Nanobody substitutions against a copper chaperone

A methionine on a strand, next to an alanine-rich helix, marks one face of the target, a copper chaperone from an Armatimonadota bacterium. The binder is a nanobody, numbered sequentially rather than by an antibody scheme. All structures and effects here come from comparing computed models, and none is measured.

Target sequence: MAVVVFDVPGVRYWSDRDRVERALLDLGAQPEVDVLAPEHRVIVRYDPRRVTAAELAARLVGAGYPPASMAVEGEAVR

Starting nanobody: QVQLVETGGGLVQPGGSLRLSCTASGFTGKIYFMTWYRQAPGKQRELVAVIMAGSGSTNYTDSVRGRFTISRDNTKNMVYLQMNSLKPEDTAVYYCNVNGSNSWGQGTQVTVSS

The two are predicted to dock like this:
């Protein structure tokens, strides 16, 4: 499993959390999504064999929540 | 209608270097990130590298980390991939992409062979 942290300036309120979660959970790879709205962060734990961080970023863009930055956290988690 | 043109591929020996370029023409929206993918014969297209347009943050698939560098010209809709210490397993057609769209160019062939 891998972890990616997105800085998403557009995520500010609880309604943003709900929209982001729905957009990412629709991928079918069933990522674990944690939205920290006050901090403008979206944290995703995912299986890198099923979905990539770039695909997660694309989903955020498509939902209207473009990330400003992306960091894959942890060591060799792929 | 967006057009993606990848260039810079070729035949090189193991340990060699290549620099790929990609131009995104006809794109009228805001660019949030650009990516390089590659597809080897008989395999699925896989992510190689990503660069965020705003922050310049980058990330790489583990097999290329430390050998490949993605970069971008902020004044142009261009993205580059500097590939060093090339290995035979890097042999593939390389594709760039904008914003994770379903628009793809023809790609540029990279062949690493002794």
């Amino acid at each position: 499993m891998a972890v990616v942290v997105f800085d998403v300036p557009g995520v500010r309120y609880w309604s943003d959390r709900d929209r982001v979660e729905r957009a990412l959970l629709d991928l079918g790879a069933q990522p674990e999504v944690d939205v920290l709205a006050p901090e403008h962060r979206v944290i995703v734990r995912y299986d890198p064999r099923r979905v990539t961080a770039a695909e997660l970023a694309a989903r955020l863009v498509g939902a209207g929540y473009p990330p400003a930055s992306m960091a894959v956290e942890g060591e060799a988690v792929r | 209608q967006v057009q993606l043109v990848e260039t810079g591929g070729g035949l090189v020996q193991p340990g060699g270097s290549l620099r790929l370029s990609c131009t995104a023409s006809g794109f009228t929206g805001k660019i949030y990130f650009m990516t390089w993918y590659r597809q080897a014969p008989g395999k699925q297209r896989e992510l190689v590298a990503v660069i965020m347009a705003g922050s310049g943050s980058t990330n790489y698939t583990d097999s290329v980390r430390g050998r490949f560098t993605i970069s971008r010209d902020n004044t142009k809709n261009m993205v580059y991939l500097q590939m060093n210490s090339l290995k035979p397993e890097d042999t593939a057609v390389y594709y760039c992409n904008v914003n994770g769209s379903n628009s793809w160019g023809q790609g540029t062939q990279v062949t690493v062979s002794s």

The starting design has no dependable modelled pose. Each round alters the best design so far and is judged against it.

Round 1. Problem: Is it correct to say that the F33L variant is predicted to outperform the starting design? Solution: Incorrect; it underperforms. The binder's Phe33, in CDR1, trades its aromatic ring for a smaller, branched side chain. Neither version docks reliably, so contacts cannot explain the drop.

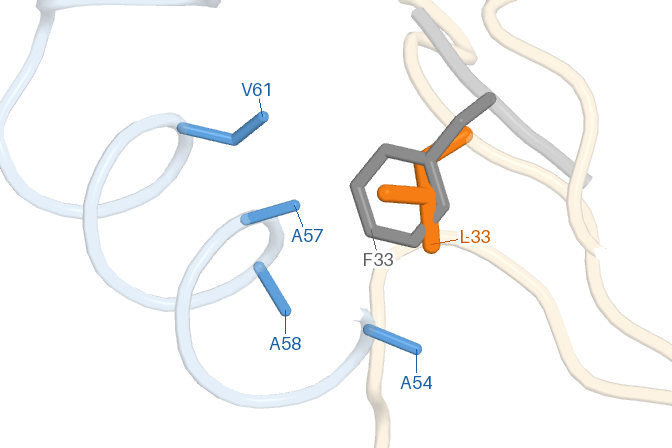
F33L near target Ala54, Ala57, Ala58 and Val61, with the old side chain gray, the new one orange and target residues blue. Here and below, any dashes link polar atoms that lie close in one sampled model; some don't hold up in repeat predictions, and the text doesn't count them.

Round 2. Problem: Is the predicted effect of G100M on affinity positive, negative, or null? Solution: Negative. Methionine adds a long, nonpolar side chain to CDR3 where the binder had none. The pose stays uncertain, leaving the cause open.

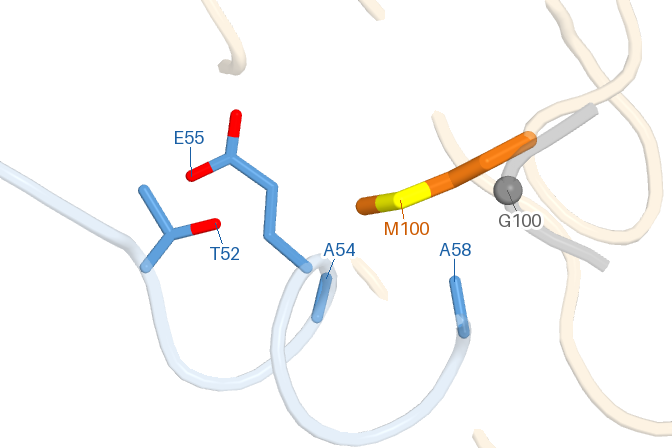
G100M near target Thr52, Ala54, Glu55 and Ala58.

Round 3. Problem: How does N59R+N99H alter the binder's modelled recognition of the target? Solution: Recognition worsens. Two binder asparagines give way to a positively charged arginine in CDR2 and a histidine ring in CDR3. No trustworthy pose emerges, and their effects cannot be separated.

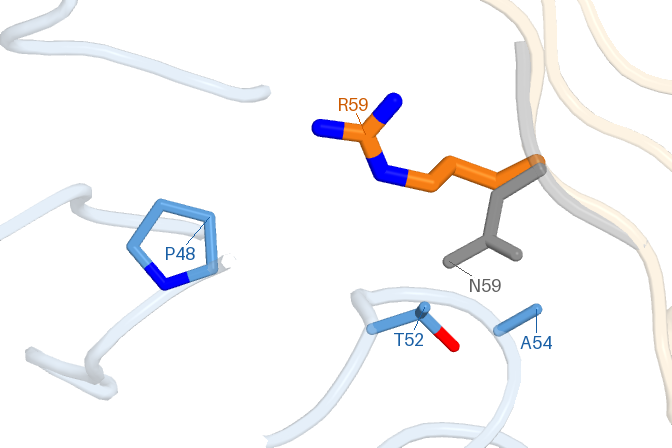
N59R near target Pro48, Thr52 and Ala54, with the old binder laid onto the new pose.

Round 4. Problem: Is F33V+N59I predicted to outperform the starting design? Solution: No; it underperforms. Branched, nonpolar side chains replace the binder's CDR1 ring and CDR2 amide. Placement remains unreliable, so the loss cannot be traced to a contact or to either substitution.

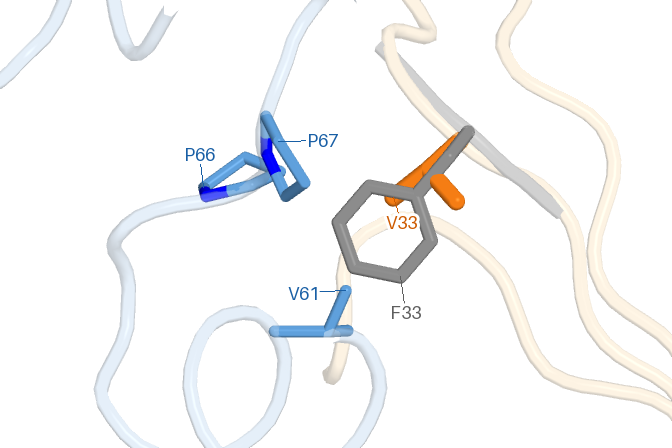
F33V near target Val61, Pro66 and Pro67, with the old binder laid onto the new pose.

Round 5. Problem: Is the predicted effect of G54A+G100N on affinity positive, negative, or null? Solution: Positive, and both substitutions are carried forward. A well-defined pose appears, with the binder's Ala54 in CDR2 against target Ala68, and its Asn100 in CDR3 against the target's own Ala54 on the helix. Replacing glycines may steady the loops while adding contact surface, but neither substitution can be credited alone.

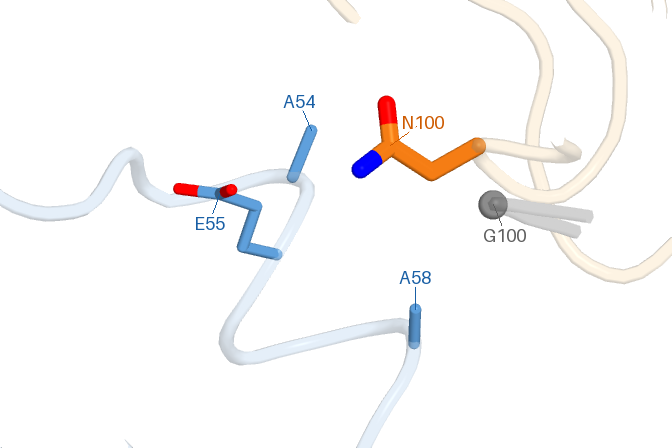
G100N near target Ala54, Glu55 and Ala58.

Round 6. Problem: How does S55I alter modelled recognition? Solution: Recognition worsens sharply. The binder's Ser55, in CDR2, hydrogen-bonds to the backbone of target Ala68, partly through its own backbone, and rests against target Ser69. With isoleucine the pose becomes uncertain. A bulky side chain with no hydroxyl probably suits this exposed stretch of strand poorly.

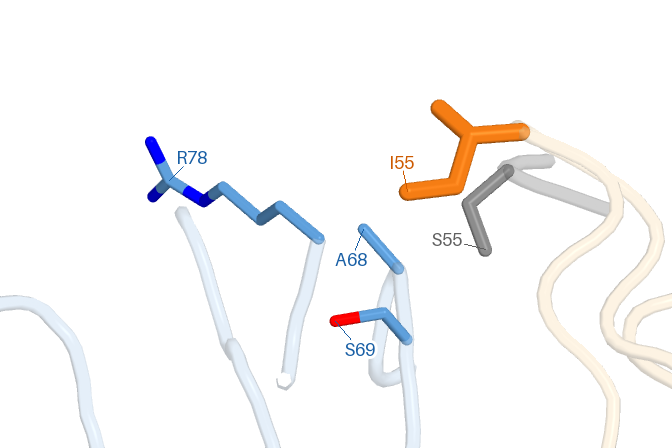
S55I near target Ala68, Ser69 and Arg78.

Round 7. Problem: Is it correct to say that F33W is predicted to outperform the best design so far? Solution: Incorrect; it falls far behind. The binder's Phe33 lies on target Ala54, Ala57 and Ala58, whose short side chains make a shallow, nonpolar bed for a ring. Tryptophan leaves no reliable pose. Since leucine also does worse in round 1, size and shape seem to matter beyond hydrophobicity.

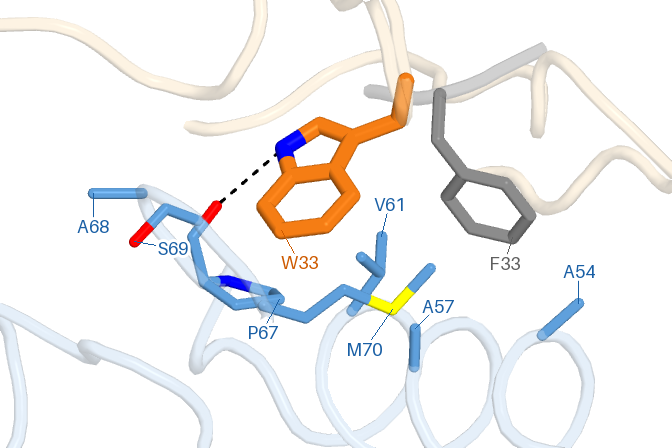
F33W near target Ala54, Ala57, Val61, Pro67 and Met70.

Round 8. Problem: Is the predicted effect of N99D on affinity positive, negative, or null? Solution: Negative. The binder's Asn99, in CDR3, only grazes target Ala58, and aspartate does the same. The substitution adds a negative charge with little change of shape, but the contacts do not explain the loss.

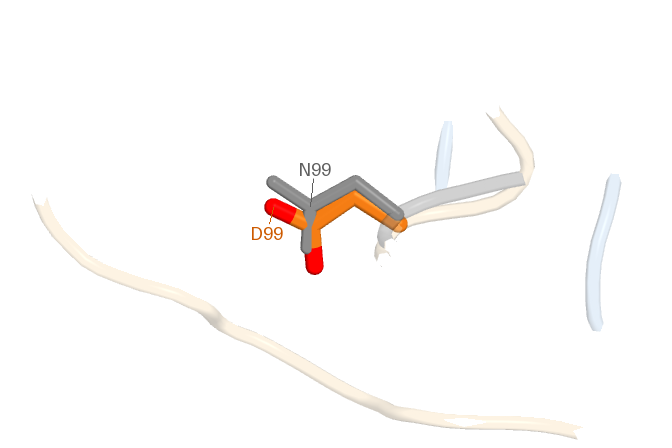
N99D, with no target residue close enough to be drawn.

Round 9. Problem: How does S57A+N100G alter modelled recognition? Solution: Recognition becomes much worse. The binder's Ser57, in CDR2, touches target Ser69 and hydrogen-bonds to the backbone of target Met70, while its Asn100 meets target Ala54. Stripping away the hydroxyl and the CDR3 side chain leaves the pose unsettled. Either loss could be responsible.

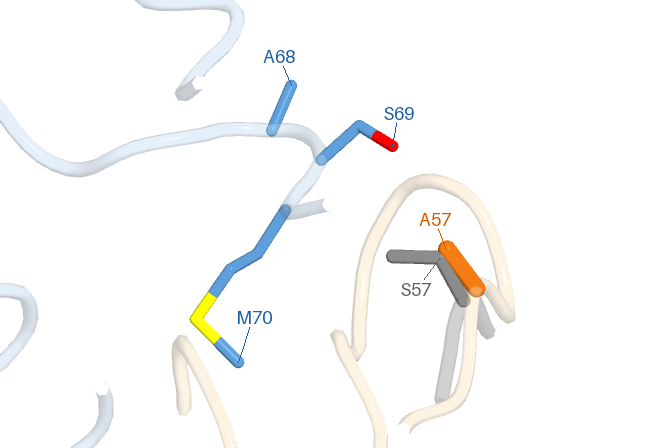
S57A near target Ala68, Ser69 and Met70.

Round 10. Problem: Is Y32F predicted to outperform the best design so far? Solution: No; it underperforms. The binder's Tyr32, in CDR1, leans on target Val61 and Pro66. Phenylalanine removes only the hydroxyl, yet the pose is no longer dependable. No hydrogen bond to the target is seen for that hydroxyl, so its role is unexplained.

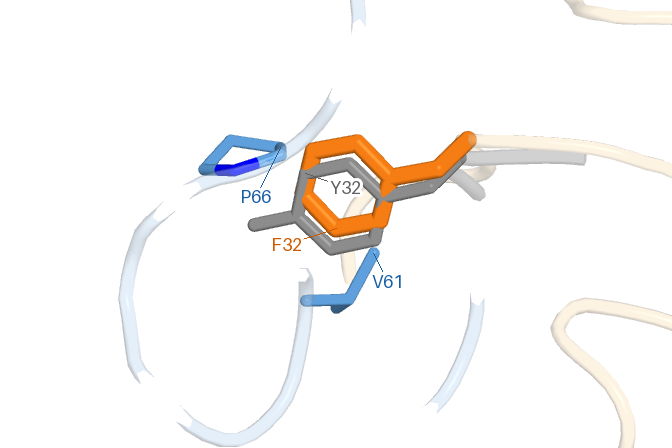
Y32F near target Val61 and Pro66.

Round 11. Problem: Is the predicted effect of F33W+S55G on affinity positive, negative, or null? Solution: Strongly negative. The binder's ring on target Ala54, Ala57 and Ala58 grows, the serine bonded to target Ala68 loses its side chain, and the defined pose disappears. F33W is very damaging alone, so this says little about glycine.

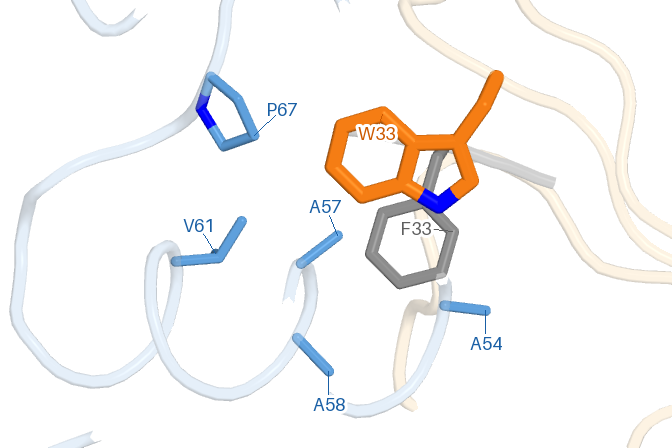
F33W near target Ala54, Ala57, Ala58, Val61 and Pro67.

Round 12. Problem: How does T35W+N59L alter modelled recognition? Solution: Recognition worsens greatly. The binder's Thr35, in CDR1, just brushes target Ala54, and its Asn59 sits against target Met70. The variant has no secure pose. Tryptophan may crowd the helix, or leucine may lack a useful polar group, but the pairing hides which matters.

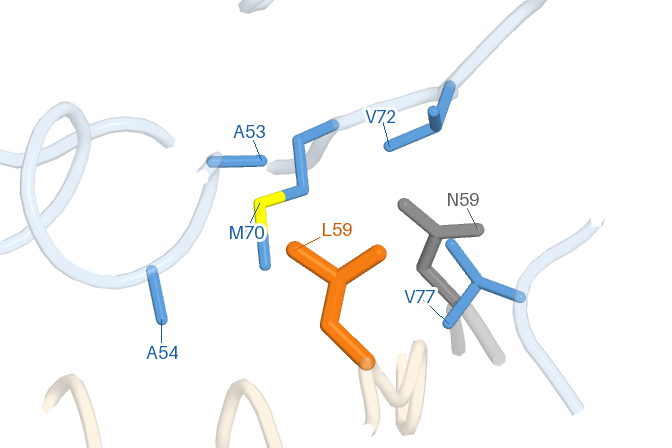
N59L near target Ala53, Ala54, Met70 and Val72.

Round 13. Problem: Is it correct to say that M52F is predicted to outperform the best design so far? Solution: Correct, by a wide margin, and it is carried forward. The binder's Met52, in CDR2, contacts target Pro67, Ser69 and Met70. Phenylalanine keeps these and adds target Ala68, plausibly because a flat, rigid ring covers this stretch better than a flexible chain. The binder's Asn59 also gains a hydrogen bond to the backbone of target Met70. The gain comes despite losses: binder Ala54 leaves target Ala68, and binder Ser55 gives up its backbone-to-backbone bond with that residue and its contact with target Ser69.

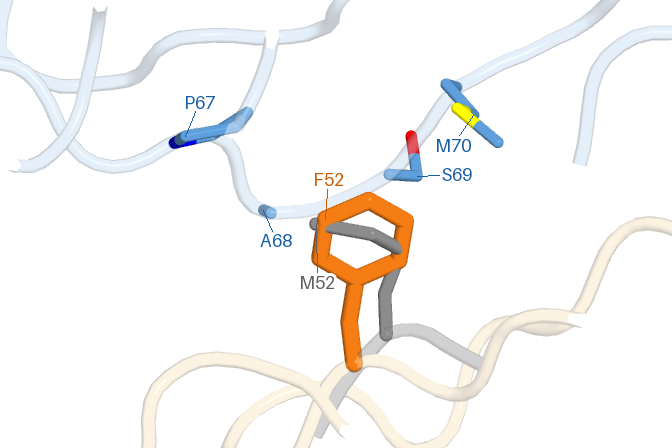
M52F near target Pro67, Ala68, Ser69 and Met70.

Round 14. Problem: Is the predicted effect of Y32E+T58S on affinity positive, negative, or null? Solution: Strongly negative. Glutamate at binder position 32 still reaches target Val61 and Pro66, but a charge probably suits these nonpolar partners less than tyrosine's ring does. In CDR2, binder Thr58 grazes target Arg78, whereas serine makes no lasting contact. The binder's framework Leu47 also loses target Thr52. Neither substitution is tested alone.

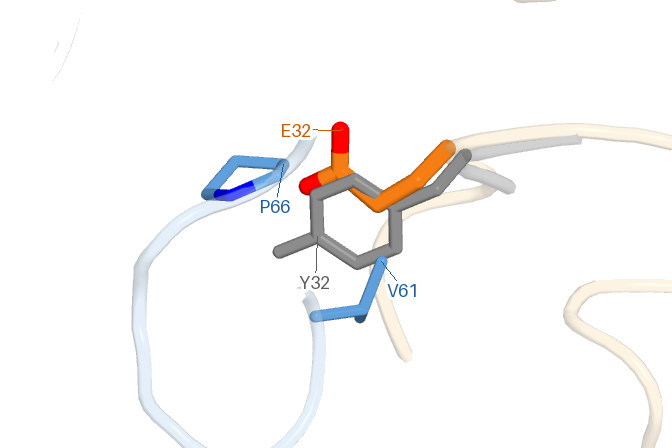
Y32E near target Val61 and Pro66.

Round 15. Problem: How does N102D alter modelled recognition? Solution: Recognition is essentially unchanged, and the substitution is not kept. Neither asparagine nor aspartate at this binder CDR3 position engages the target steadily, which may be why the charge is tolerated. Binder Leu47 again loses target Thr52, so that loss alone is unlikely to explain round 14.

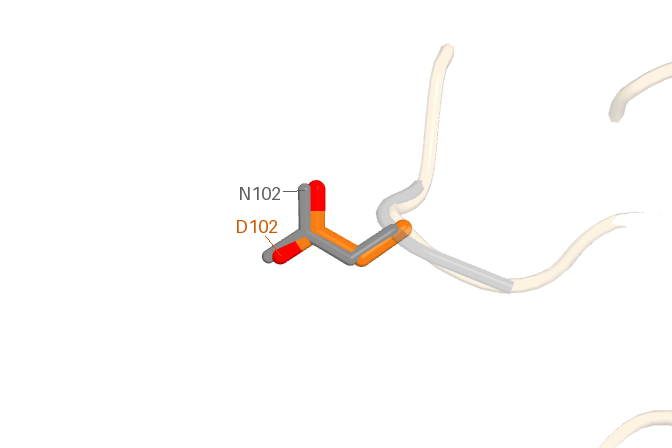
N102D, with no target residue close enough to be drawn.

Round 16. Problem: Is N59T predicted to outperform the best design so far? Solution: Yes, and it is carried forward. Like asparagine, threonine at binder position 59 lies against target Met70 and hydrogen-bonds to its backbone. The unchanged contacts do not explain the gain, though a compact side chain bearing both a hydroxyl and a methyl may fit more neatly.

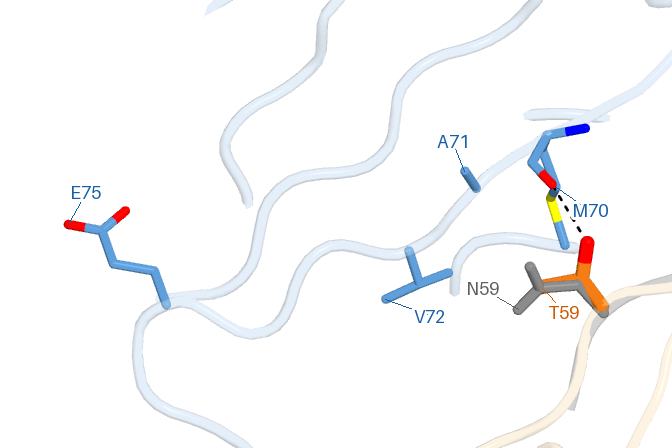
N59T near target Met70, Ala71, Val72 and Glu75.

Round 17. Problem: Is the predicted effect of N100L on affinity positive, negative, or null? Solution: Strongly negative. The binder's Asn100 touches target Ala54 and Glu55. Leucine keeps both and adds target Ala58, while binder Phe33 shifts from target Ala54 toward Val61. A nonpolar side chain may sit poorly beside the glutamate or disturb the ring, a reading consistent with methionine's showing in round 2.

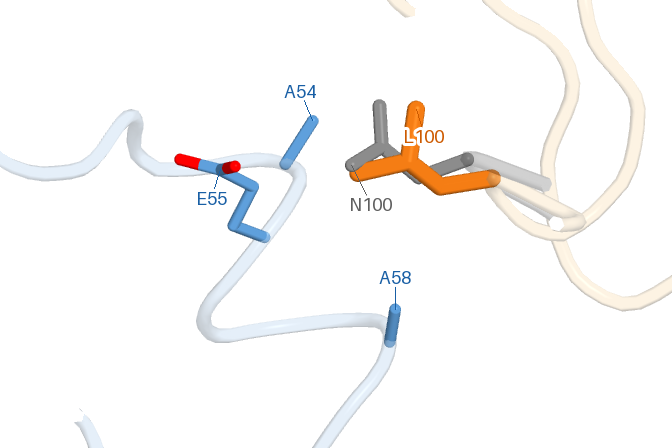
N100L near target Ala54, Glu55 and Ala58.

The best design overall comes from round 16 and carries M52F+G54A+N59T+G100N. It is predicted to bind far better than the starting nanobody, with a confidently modelled interface.

Final nanobody: QVQLVETGGGLVQPGGSLRLSCTASGFTGKIYFMTWYRQAPGKQRELVAVIFAASGSTTYTDSVRGRFTISRDNTKNMVYLQMNSLKPEDTAVYYCNVNNSNSWGQGTQVTVSS

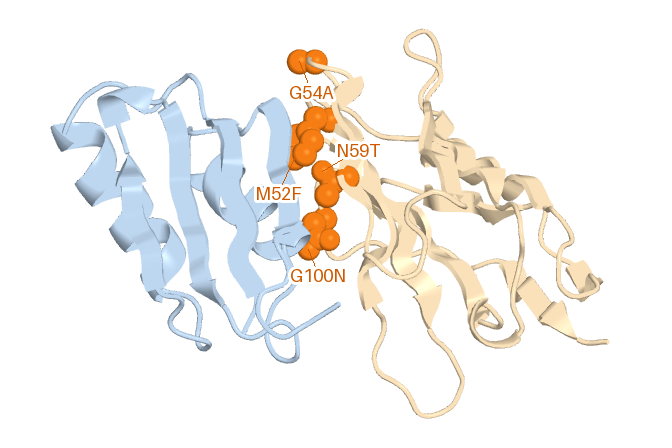
The final complex, with the target pale blue, the binder pale orange and side chains that differ from the start as orange spheres.

Along the target's Pro67 to Met70 stretch, the predictions favor a flat ring, binder Phe52, accompanied by small polar side chains. Binder Ser55 and Thr59 hydrogen-bond to the backbone of target Ala68 and Met70 respectively, while binder Ser57 rests on target Ser69 and binder Val50 on target Met70.

On the target's helix, they favor binder Phe33 over the alanines, Tyr32 with its hydroxyl intact beside target Val61 and Pro66, and polar Asn100 by target Ala54 and Glu55. From the binder's framework, Tyr37 hydrogen-bonds to target Thr52 and Leu47 covers target Thr52 to Ala54, though neither is varied.

They disfavor, on the binder, leucine or tryptophan at 33, isoleucine at 55, aspartate at 99, and methionine or leucine at 100. Although much of this site is nonpolar, the models reward a well-fitted ring and small hydrogen-bonding groups more than added hydrophobic bulk.